# Redesigning a minibinder for a PIN family toxin

The target is a putative PIN family toxin from a toxin-antitoxin system of a candidate division KSB1 bacterium.

Target sequence: MRAVIDTNVFLAALINRSGAPAKLRTRWLNGEFVLATSQPVEFEYADVLLHSPMVQSEDVQILLEEVRDLSLLVPITGALQVCKDPDDNVFLETAITGGANFLVTKNLKHFPKKTHEGVRIVKVSTFLR

Starting minibinder, 77 residues: MKKKKKKKIKKRKRKLRRIFRKIISRLDLLSKTGDTDDILDKLKEILKKLDPKDKKVIYLVYGRENPAVIKIYEEVE

Structure prediction before any mutation:
């Protein structure tokens, strides 16, 4: 089972180590699913998390090294244009191209449909069921 | 207020992506023409001018696929 994780989920995981996003990260690190990424998605992770005042740089670096070492890197072209925010398109394109079952986000409103080409857009709580 | 913060973030992201394209273009040139001190010096100048957080973004994301980025980052750190 493959999933793409929106940056806001990883941000929440770093802020609250006892919440549902942190549990999702732990399940990922335990091998319960494969995280799919792409270079543009990894850019989003690094840029947003390293510039966030809410999290420690050391904690972000550990997470980004985990992503680098443990993710399935999916090559994308950046051609998908379905979301209002271009930065959200790369998450969806990565999920579709990578054959992901889920795209996990804290904000469903960023994505126009609940399902895109076999990818289900879900909240963290729904994913963890 | 959130709109103004989002515009600032997008502007910074676009600037950083332009810098990345410059780095990749120079790395491509380096691989085609061999080692030249001029190309390496330009790469070092670009990296030295980045603030520490943006430099780390370049290292963590683009160093994975570009060993020269790792080497130069370690030299200018």
């Amino acid at each position: 089972m493959r999933a793409v994780i929106d940056t806001n989920v990883f941000l929440a995981a770093l802020i609250n180590r006892s919440g549902a996003p942190a549990k999702l990260r732990t399940r990922w690190l335990n091998g319960e699913f494969v995280l799919a990424t792409s270079q543009p998605v990894e850019f989003e992770y690094a840029d947003v998390l390293l510039h966030s005042p809410m999290v420690q740089s050391e904690d972000v670096q550990i997470l980004l090294e985990e992503v680098r070492d443990l993710s399935l890197l999916v090559p994308i072209t950046g051609a998908l244009q379905v979301c209002k925010d271009p930065d959200d398109n790369v998450f969806l394109e990565t999920a579709i191209t990578g054959g992901a079952n889920f795209l996990v986000t804290k904000n469903l409103k960023h994505f126009p449909k609940k399902t895109h080409e076999g990818v289900r857009i879900v909240k963290v709580s729904t994913f963890l069921r | 207020m959130k709109k103004k913060k989002k515009k600032k973030i997008k502007k910074r992201k676009r600037k950083l992506r332009r810098i990345f394209r410059k780095i990749i273009s120079r790395l491509d040139l380096l691989s085609k023409t061999g080692d030249t001190d001029d190309i390496l010096d330009k790469l070092k100048e670009i990296l030295k001018k980045l603030d520490p957080k943006d430099k780390k973004v370049i290292y963590l994301v683009y160093g994975r696929e570009n060993p020269a980025v790792i080497k130069i980052y370690e030299e200018v750190e």

The site centers on a target helix carrying hydrophobic Phe43, Ala46 and Leu50. The binder's first helix brings positive charges to the target's acidic Glu44, Asp47, Asp85 and Asp87. Its third helix lies along the hydrophobic patch, and the following loop reaches the target's Glu42, Arg68 and Leu73.

Every structure and effect here comes from computational prediction, not measurement. Mutations are always in the binder, and each design builds on the running best.

## 1. Lys13Arg

Lys13, in the first helix, forms salt bridges with the target's Glu44 and Asp87 and rests against Asp47. The mutation may make the binder more potent, and this design becomes the running best.

Arg13 bridges to the target's Asp47 and Asp87 and lies against Phe43 and Glu44. Its broad guanidinium group probably suits this junction of acidic and aromatic surface. Nearby, the binder's Arg14 gains salt bridges while Arg17 loses its own.

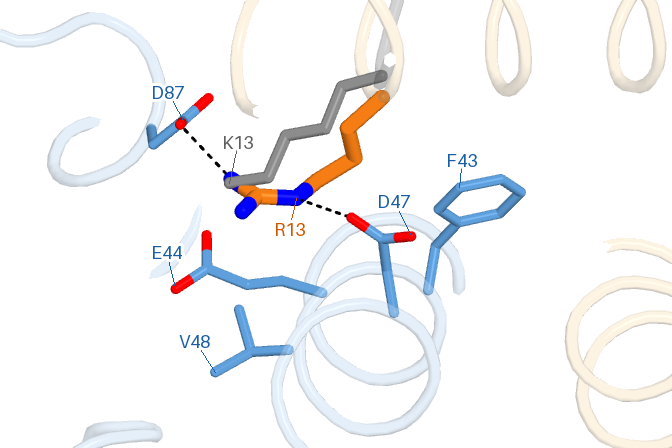
Lys13Arg, with the old side chain gray, the new one orange, and target residues including Phe43, Glu44, Asp47 and Asp87 blue. Only one of the repeated predictions is pictured each time, with dashes for its possible hydrogen bonds; the text follows the consensus of the predictions, so the two can differ.

## 2. Asp54Ser + Val57Ala + Tyr62Pro + Arg64Leu

In the third helix, Asp54 hydrogen-bonds to the target's His51, while Val57 and Tyr62 touch its Phe43. In the loop, Arg64 pairs with the target's Glu42 and hydrogen-bonds to Arg68 and Ser71.

Predicted binding suffers badly, and no reliable pose emerges. Leucine cannot replace arginine's polar bonds, and proline may distort the helix, but the individual effects cannot be separated.

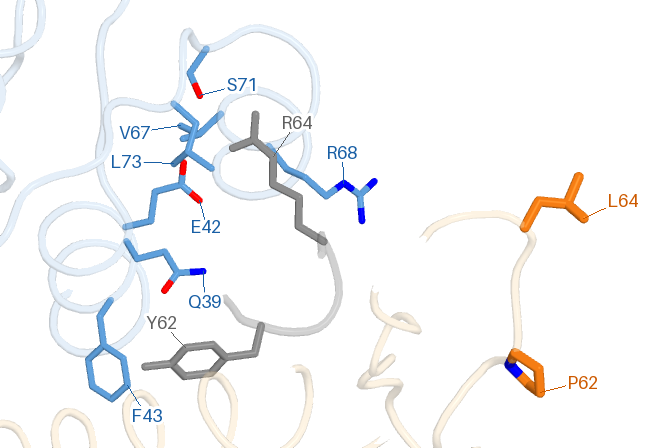
Arg64Leu and Tyr62Pro, laid onto the earlier design's pose, near the target's Gln39, Glu42, Phe43 and Arg68.

## 3. Ile58Trp + Arg64Gln

Ile58 sits against the target's Phe43, and Arg64 holds the salt bridge to its Glu42. The pair is predicted to reduce affinity and is dropped.

The binder's placement is uncertain. Tryptophan may crowd the hydrophobic patch, or the shorter, neutral glutamine may fail to anchor the loop.

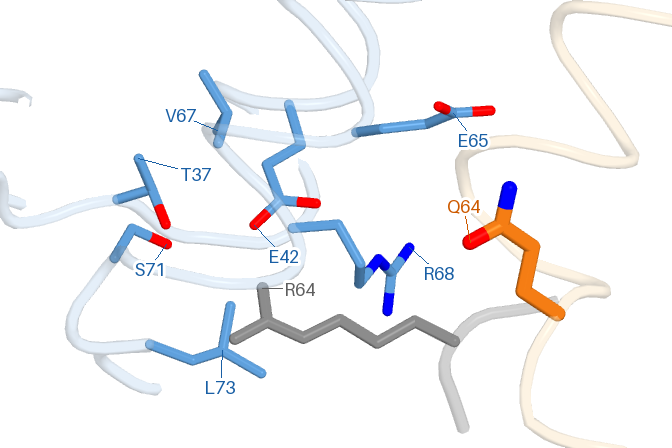
Arg64Gln beside the target's Glu42, Arg68, Ser71 and Leu73.

## 4. Ile9Glu + Arg21Gln

Neither of these first-helix residues has a steady contact with the target. Together the mutations are expected to make the binder more potent, and both carry forward.

The new residues make no steady contact either, so the interface does not explain the gain. Less charge repulsion within this very basic helix is one possibility.

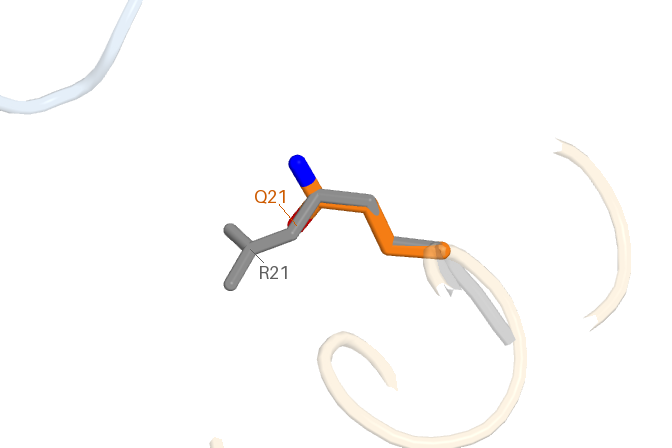
Arg21Gln, with no target residue close enough to draw.

## 5. Ser31Glu + Val57Leu + Val61Gly + Gly63Arg

Val57 touches the target's Phe43, Ala46, Asp47 and Leu50, and Val61 also meets Phe43. Ser31 and Gly63 have no regular partners on the target. Modelled binding improves greatly, and all four mutations join the running best.

Leu57 covers the target's Phe43, Ala46 and Asp47, while Gly61 only grazes the surface. Arg63 pairs with the target's Glu65 and lies along its Arg68, despite their like charges. The binder's Lys10 trades the target's Asp85 for Glu44, Asp47 and Asp87. A larger side chain at 57 and none at 61 may seat the helix better, though no mutation can take sole credit.

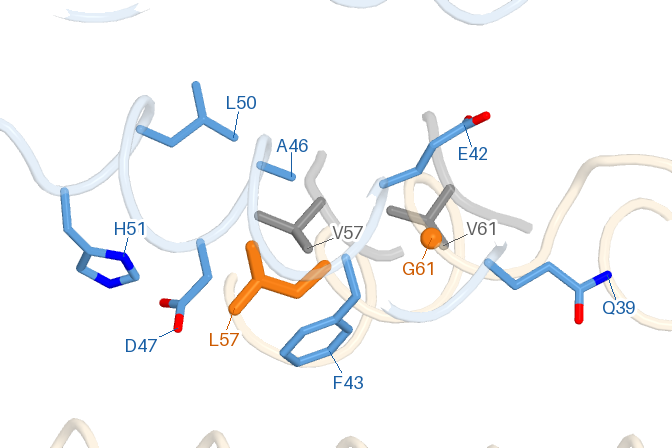
Val57Leu and Val61Gly with the target's Gln39, Phe43, Ala46 and Asp47.

## 6. Ile24Arg

Ile24, in the first helix, just brushes the target's Gln39. Arginine here is computed to reduce affinity sharply and is not kept.

No dependable pose results. So faint a contact hardly explains the loss; isoleucine may instead support the binder's own hydrophobic packing, where a charge would fit poorly.

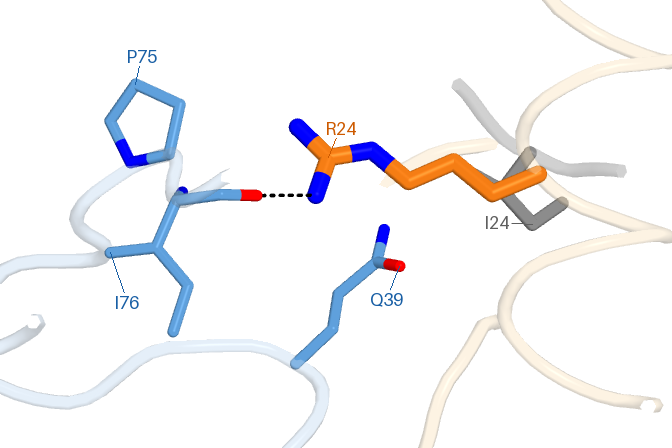
Ile24Arg near the target's Gln39, Pro75 and Ile76.

## 7. Arg18Met + Arg63Lys

Arg18, in the first helix, has no lasting target contact, whereas Arg63 meets the target's Glu65 and Arg68. The predicted binder is far less potent, so the running best stands.

The complex is too uncertain to read. Lysine preserves the charge at 63, suggesting that either arginine's shape matters there or Arg18 contributes indirectly.

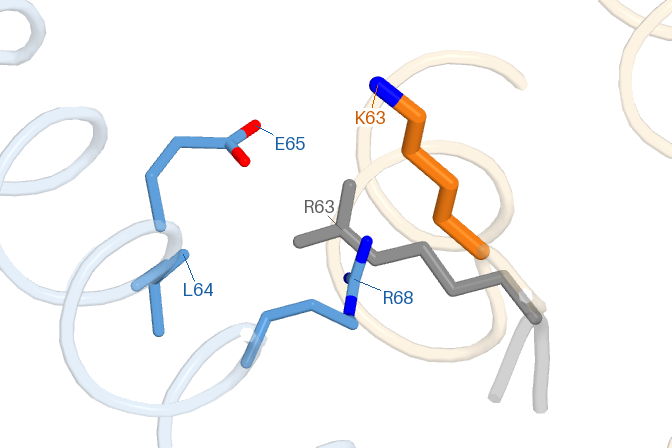
Arg63Lys beside the target's Leu64, Glu65 and Arg68.

## 8. Arg14Asn + Gln21Tyr + Lys56Asn + Tyr62His

Arg14 pairs with the target's Asp87 and touches Pro86, and Gln21 now rests on the target's Pro40. Lys56 skims the target's Gln61, while Tyr62 leans on its Gln39 and Phe43.

Computed binding suffers heavily, and the design is discarded without a trustworthy pose. Removing a charge from the acidic patch and shrinking an aromatic contact are both plausible causes.

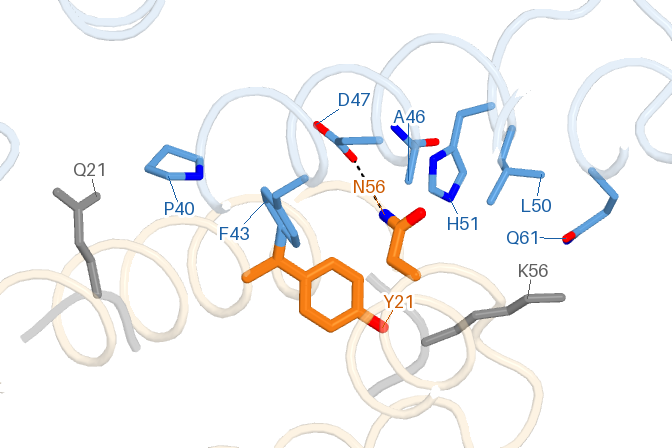
Lys56Asn and Gln21Tyr with the target's Pro40, Phe43, Leu50 and Gln61.

## 9. Leu60Tyr

Leu60, in the third helix, sits against the target's small Ala46. The mutation is predicted to lower affinity, so leucine stays.

Tyr60 contacts the target's Gln61 and Leu64 instead, and the binder's Arg64 loses its backbone hydrogen bond to the target's Gln39. The ring may be too bulky for leucine's place, shifting the neighboring loop.

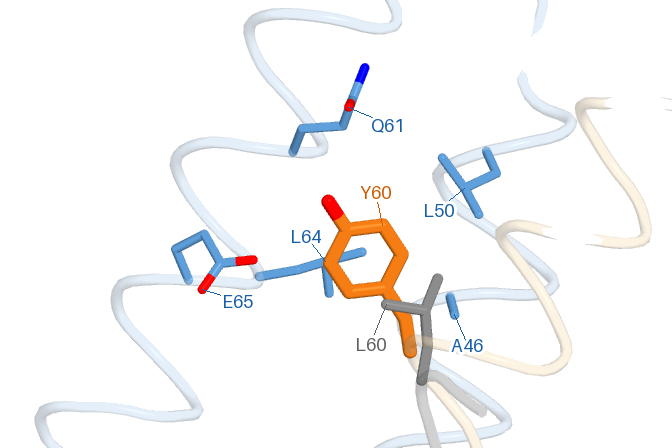
Leu60Tyr among the target's Ala46, Gln61 and Leu64.

## 10. Leu16Ala

Leu16, in the first helix, touched the target's Phe43 at the start but has no steady contact in the running best. Alanine may render the binder far less potent and is rejected.

The binder has no well-defined position, and direct contacts do not explain the drop. Leucine's bulk may brace the helices behind the interface.

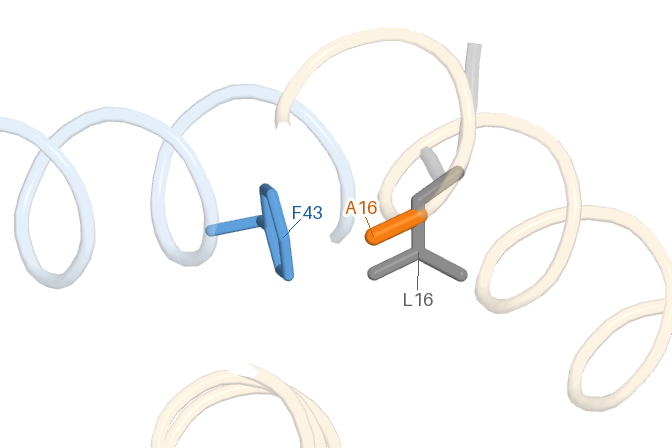
Leu16Ala near the target's Phe43.

## 11. Arg13Met + Tyr62Met

Arg13 now pairs with the target's Asp47 and touches His51, while Tyr62 covers its Gln39 and Phe43. Predicted binding falls steeply, leaving the running best unchanged.

With no reliable pose, the cause is open. Flexible, neutral methionine supplies neither a salt bridge nor a flat ring, and either loss could matter.

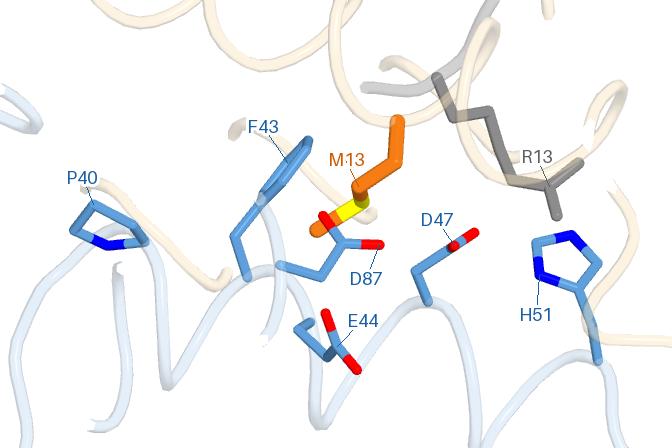
Arg13Met with the target's Glu44, Asp47, His51 and Asp87.

## 12. Arg63Gln

This mutation isolates the loop arginine that pairs with the target's Glu65 and lies along its Arg68. The computed effect is a large loss of affinity, so arginine stays.

Gln63 still touches the target's Arg68 and hydrogen-bonds to its Leu64 backbone, but the salt bridge is gone. The binder's Leu60, Arg64 and Glu65 also lose contacts, suggesting that Arg63 helps position this whole stretch.

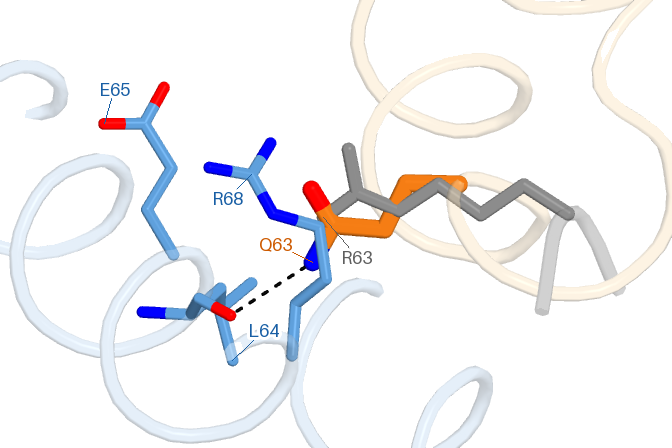
Arg63Gln beside the target's Leu64, Glu65 and Arg68.

## 13. Glu45Lys

Glu45 lies in the second helix, with no steady partner on the target. Reversing its charge may make the binder more potent, and the design becomes the running best.

Lys45 has no such partner either, so contacts offer no explanation. Longer-range attraction to the acidic site could contribute.

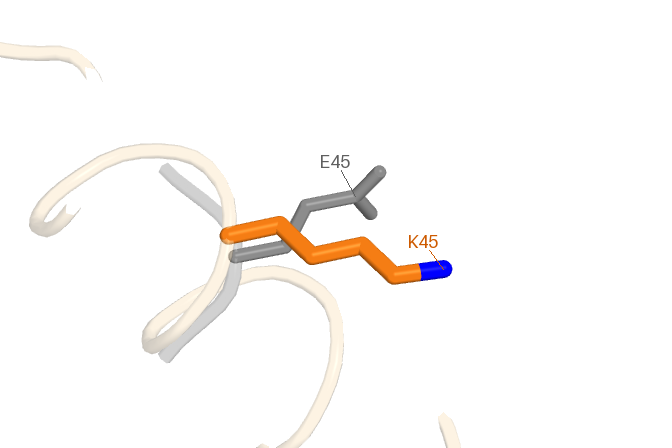
Glu45Lys, with no target residue near enough to show.

## 14. Ile24Val + Lys56Glu

Ile24 and Lys56 lightly touch the target's Gln39 and Gln61, respectively. Modelled binding suffers greatly, and neither mutation is kept.

The binding geometry is unresolved. Glutamate may be unwelcome near an acidic surface, or the smaller valine may loosen the binder's packing.

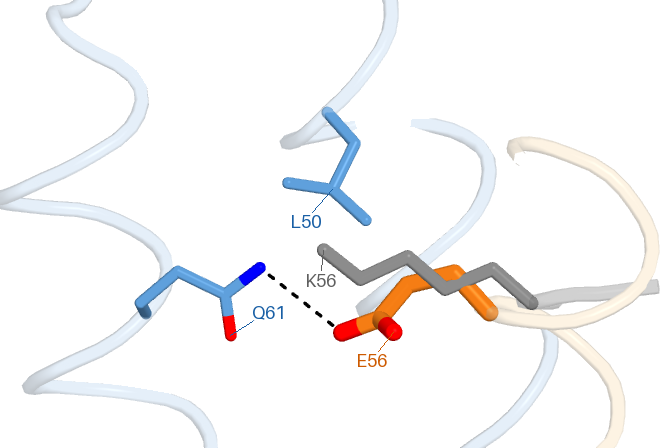
Lys56Glu near the target's Leu50 and Gln61.

## 15. Lys56Leu + Leu60Tyr

A helical turn apart, Lys56 grazes the target's Gln61 and Leu60 rests on its Ala46. The combination is predicted to reduce affinity and is set aside.

Leu56 meets the target's Leu50 and Gln61, while Tyr60 touches its Gln61 and Leu64 and hydrogen-bonds to its Glu65. However, the binder's Arg14 and Arg17 lose packing contacts. Gains along the third helix may come at the first helix's expense.

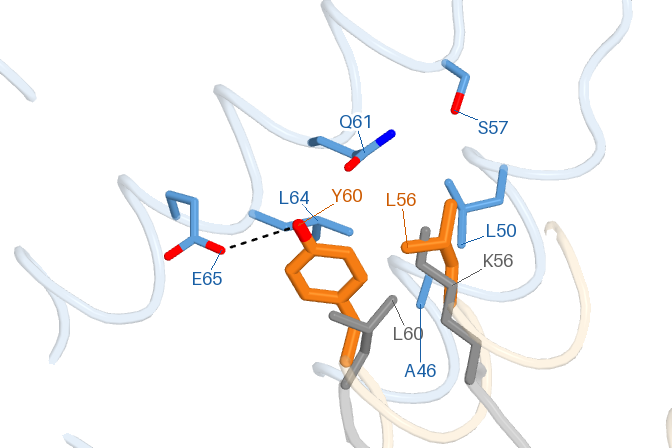
Leu60Tyr and Lys56Leu with the target's Ala46, Leu50, Gln61, Leu64 and Glu65.

## 16. Arg13Lys + Ile58Arg + Arg63Tyr + Glu65Ile

Arg13 pairs with the target's Asp47. The binder's Ile58, Arg63 and Glu65 touch the target's Phe43, Arg68 and Leu73, respectively. This design is expected to be much less potent, and the running best holds.

No convincing pose is found. Reversing the earlier gain at 13 and putting a charge on the hydrophobic patch are likely contributors.

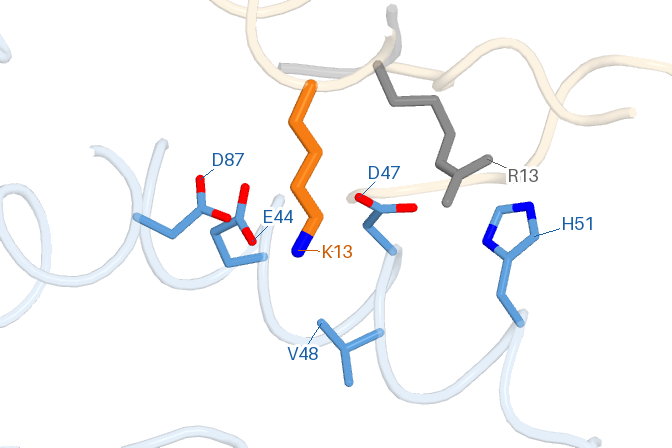
Arg13Lys, laid onto the earlier design's pose, near the target's Glu44, Asp47, His51 and Asp87.

## 17. Ser25Ala + Lys56Leu

Ser25, in the first helix, has no consistent target contact, and Lys56 just reaches the target's Gln61. Predicted binding suffers severely, and the pair is dropped.

Ala25 gains no steady contact, while Leu56 again meets the target's Leu50 and Gln61. The binder's Arg14 loses the target's Pro86, and Arg17 loses its salt bridge to the target's Glu44. Both designs containing Lys56Leu thus shed first-helix contacts, hinting that it shifts the binder, though it is never tested alone.

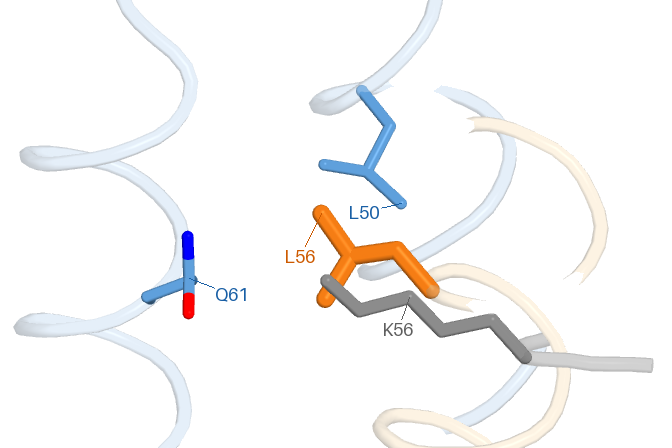
Lys56Leu beside the target's Leu50 and Gln61.

## What this target wants

The overall best is design 13, predicted to bind far better than the start. It carries Ile9Glu + Lys13Arg + Arg21Gln + Ser31Glu + Glu45Lys + Val57Leu + Val61Gly + Gly63Arg.

Final sequence: MKKKKKKKEKKRRRKLRRIFQKIISRLDLLEKTGDTDDILDKLKKILKKLDPKDKKLIYLGYRRENPAVIKIYEEVE

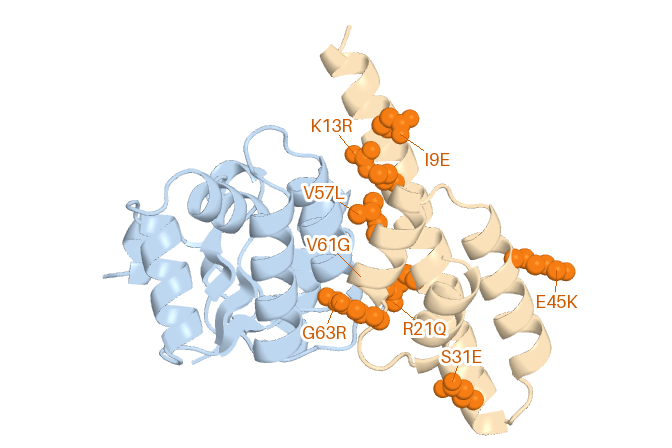
The final complex, with the target pale blue, the binder pale orange and side chains that differ from the start as orange spheres.

The predictions favor positive side chains at binder positions 10, 13, 14 and 17, facing the target's Glu44, Asp47 and Asp87, with arginine preferred over lysine at 13. Over the target's Phe43 and Ala46, they favor aliphatic Leu57, Ile58 and Leu60 alongside aromatic Tyr62, with glycine accommodated at 61. In the loop they favor two arginines: Arg63 against the target's Arg68, and Arg64 bonding to its Glu42 and Ser71.

The clearest changes to avoid, each modelled alone, are alanine at 16, arginine at 24, tyrosine at 60 and glutamine at 63. Replacing Lys56, Ile58, Tyr62 or Arg64 also fares poorly, though that evidence comes only from combinations. Overall, the predictions favor keeping the binder's hydrophobic Leu16 and Ile24, however little they touch the target, and avoiding extra third-helix contacts that cost the first helix its hold on the acidic patch.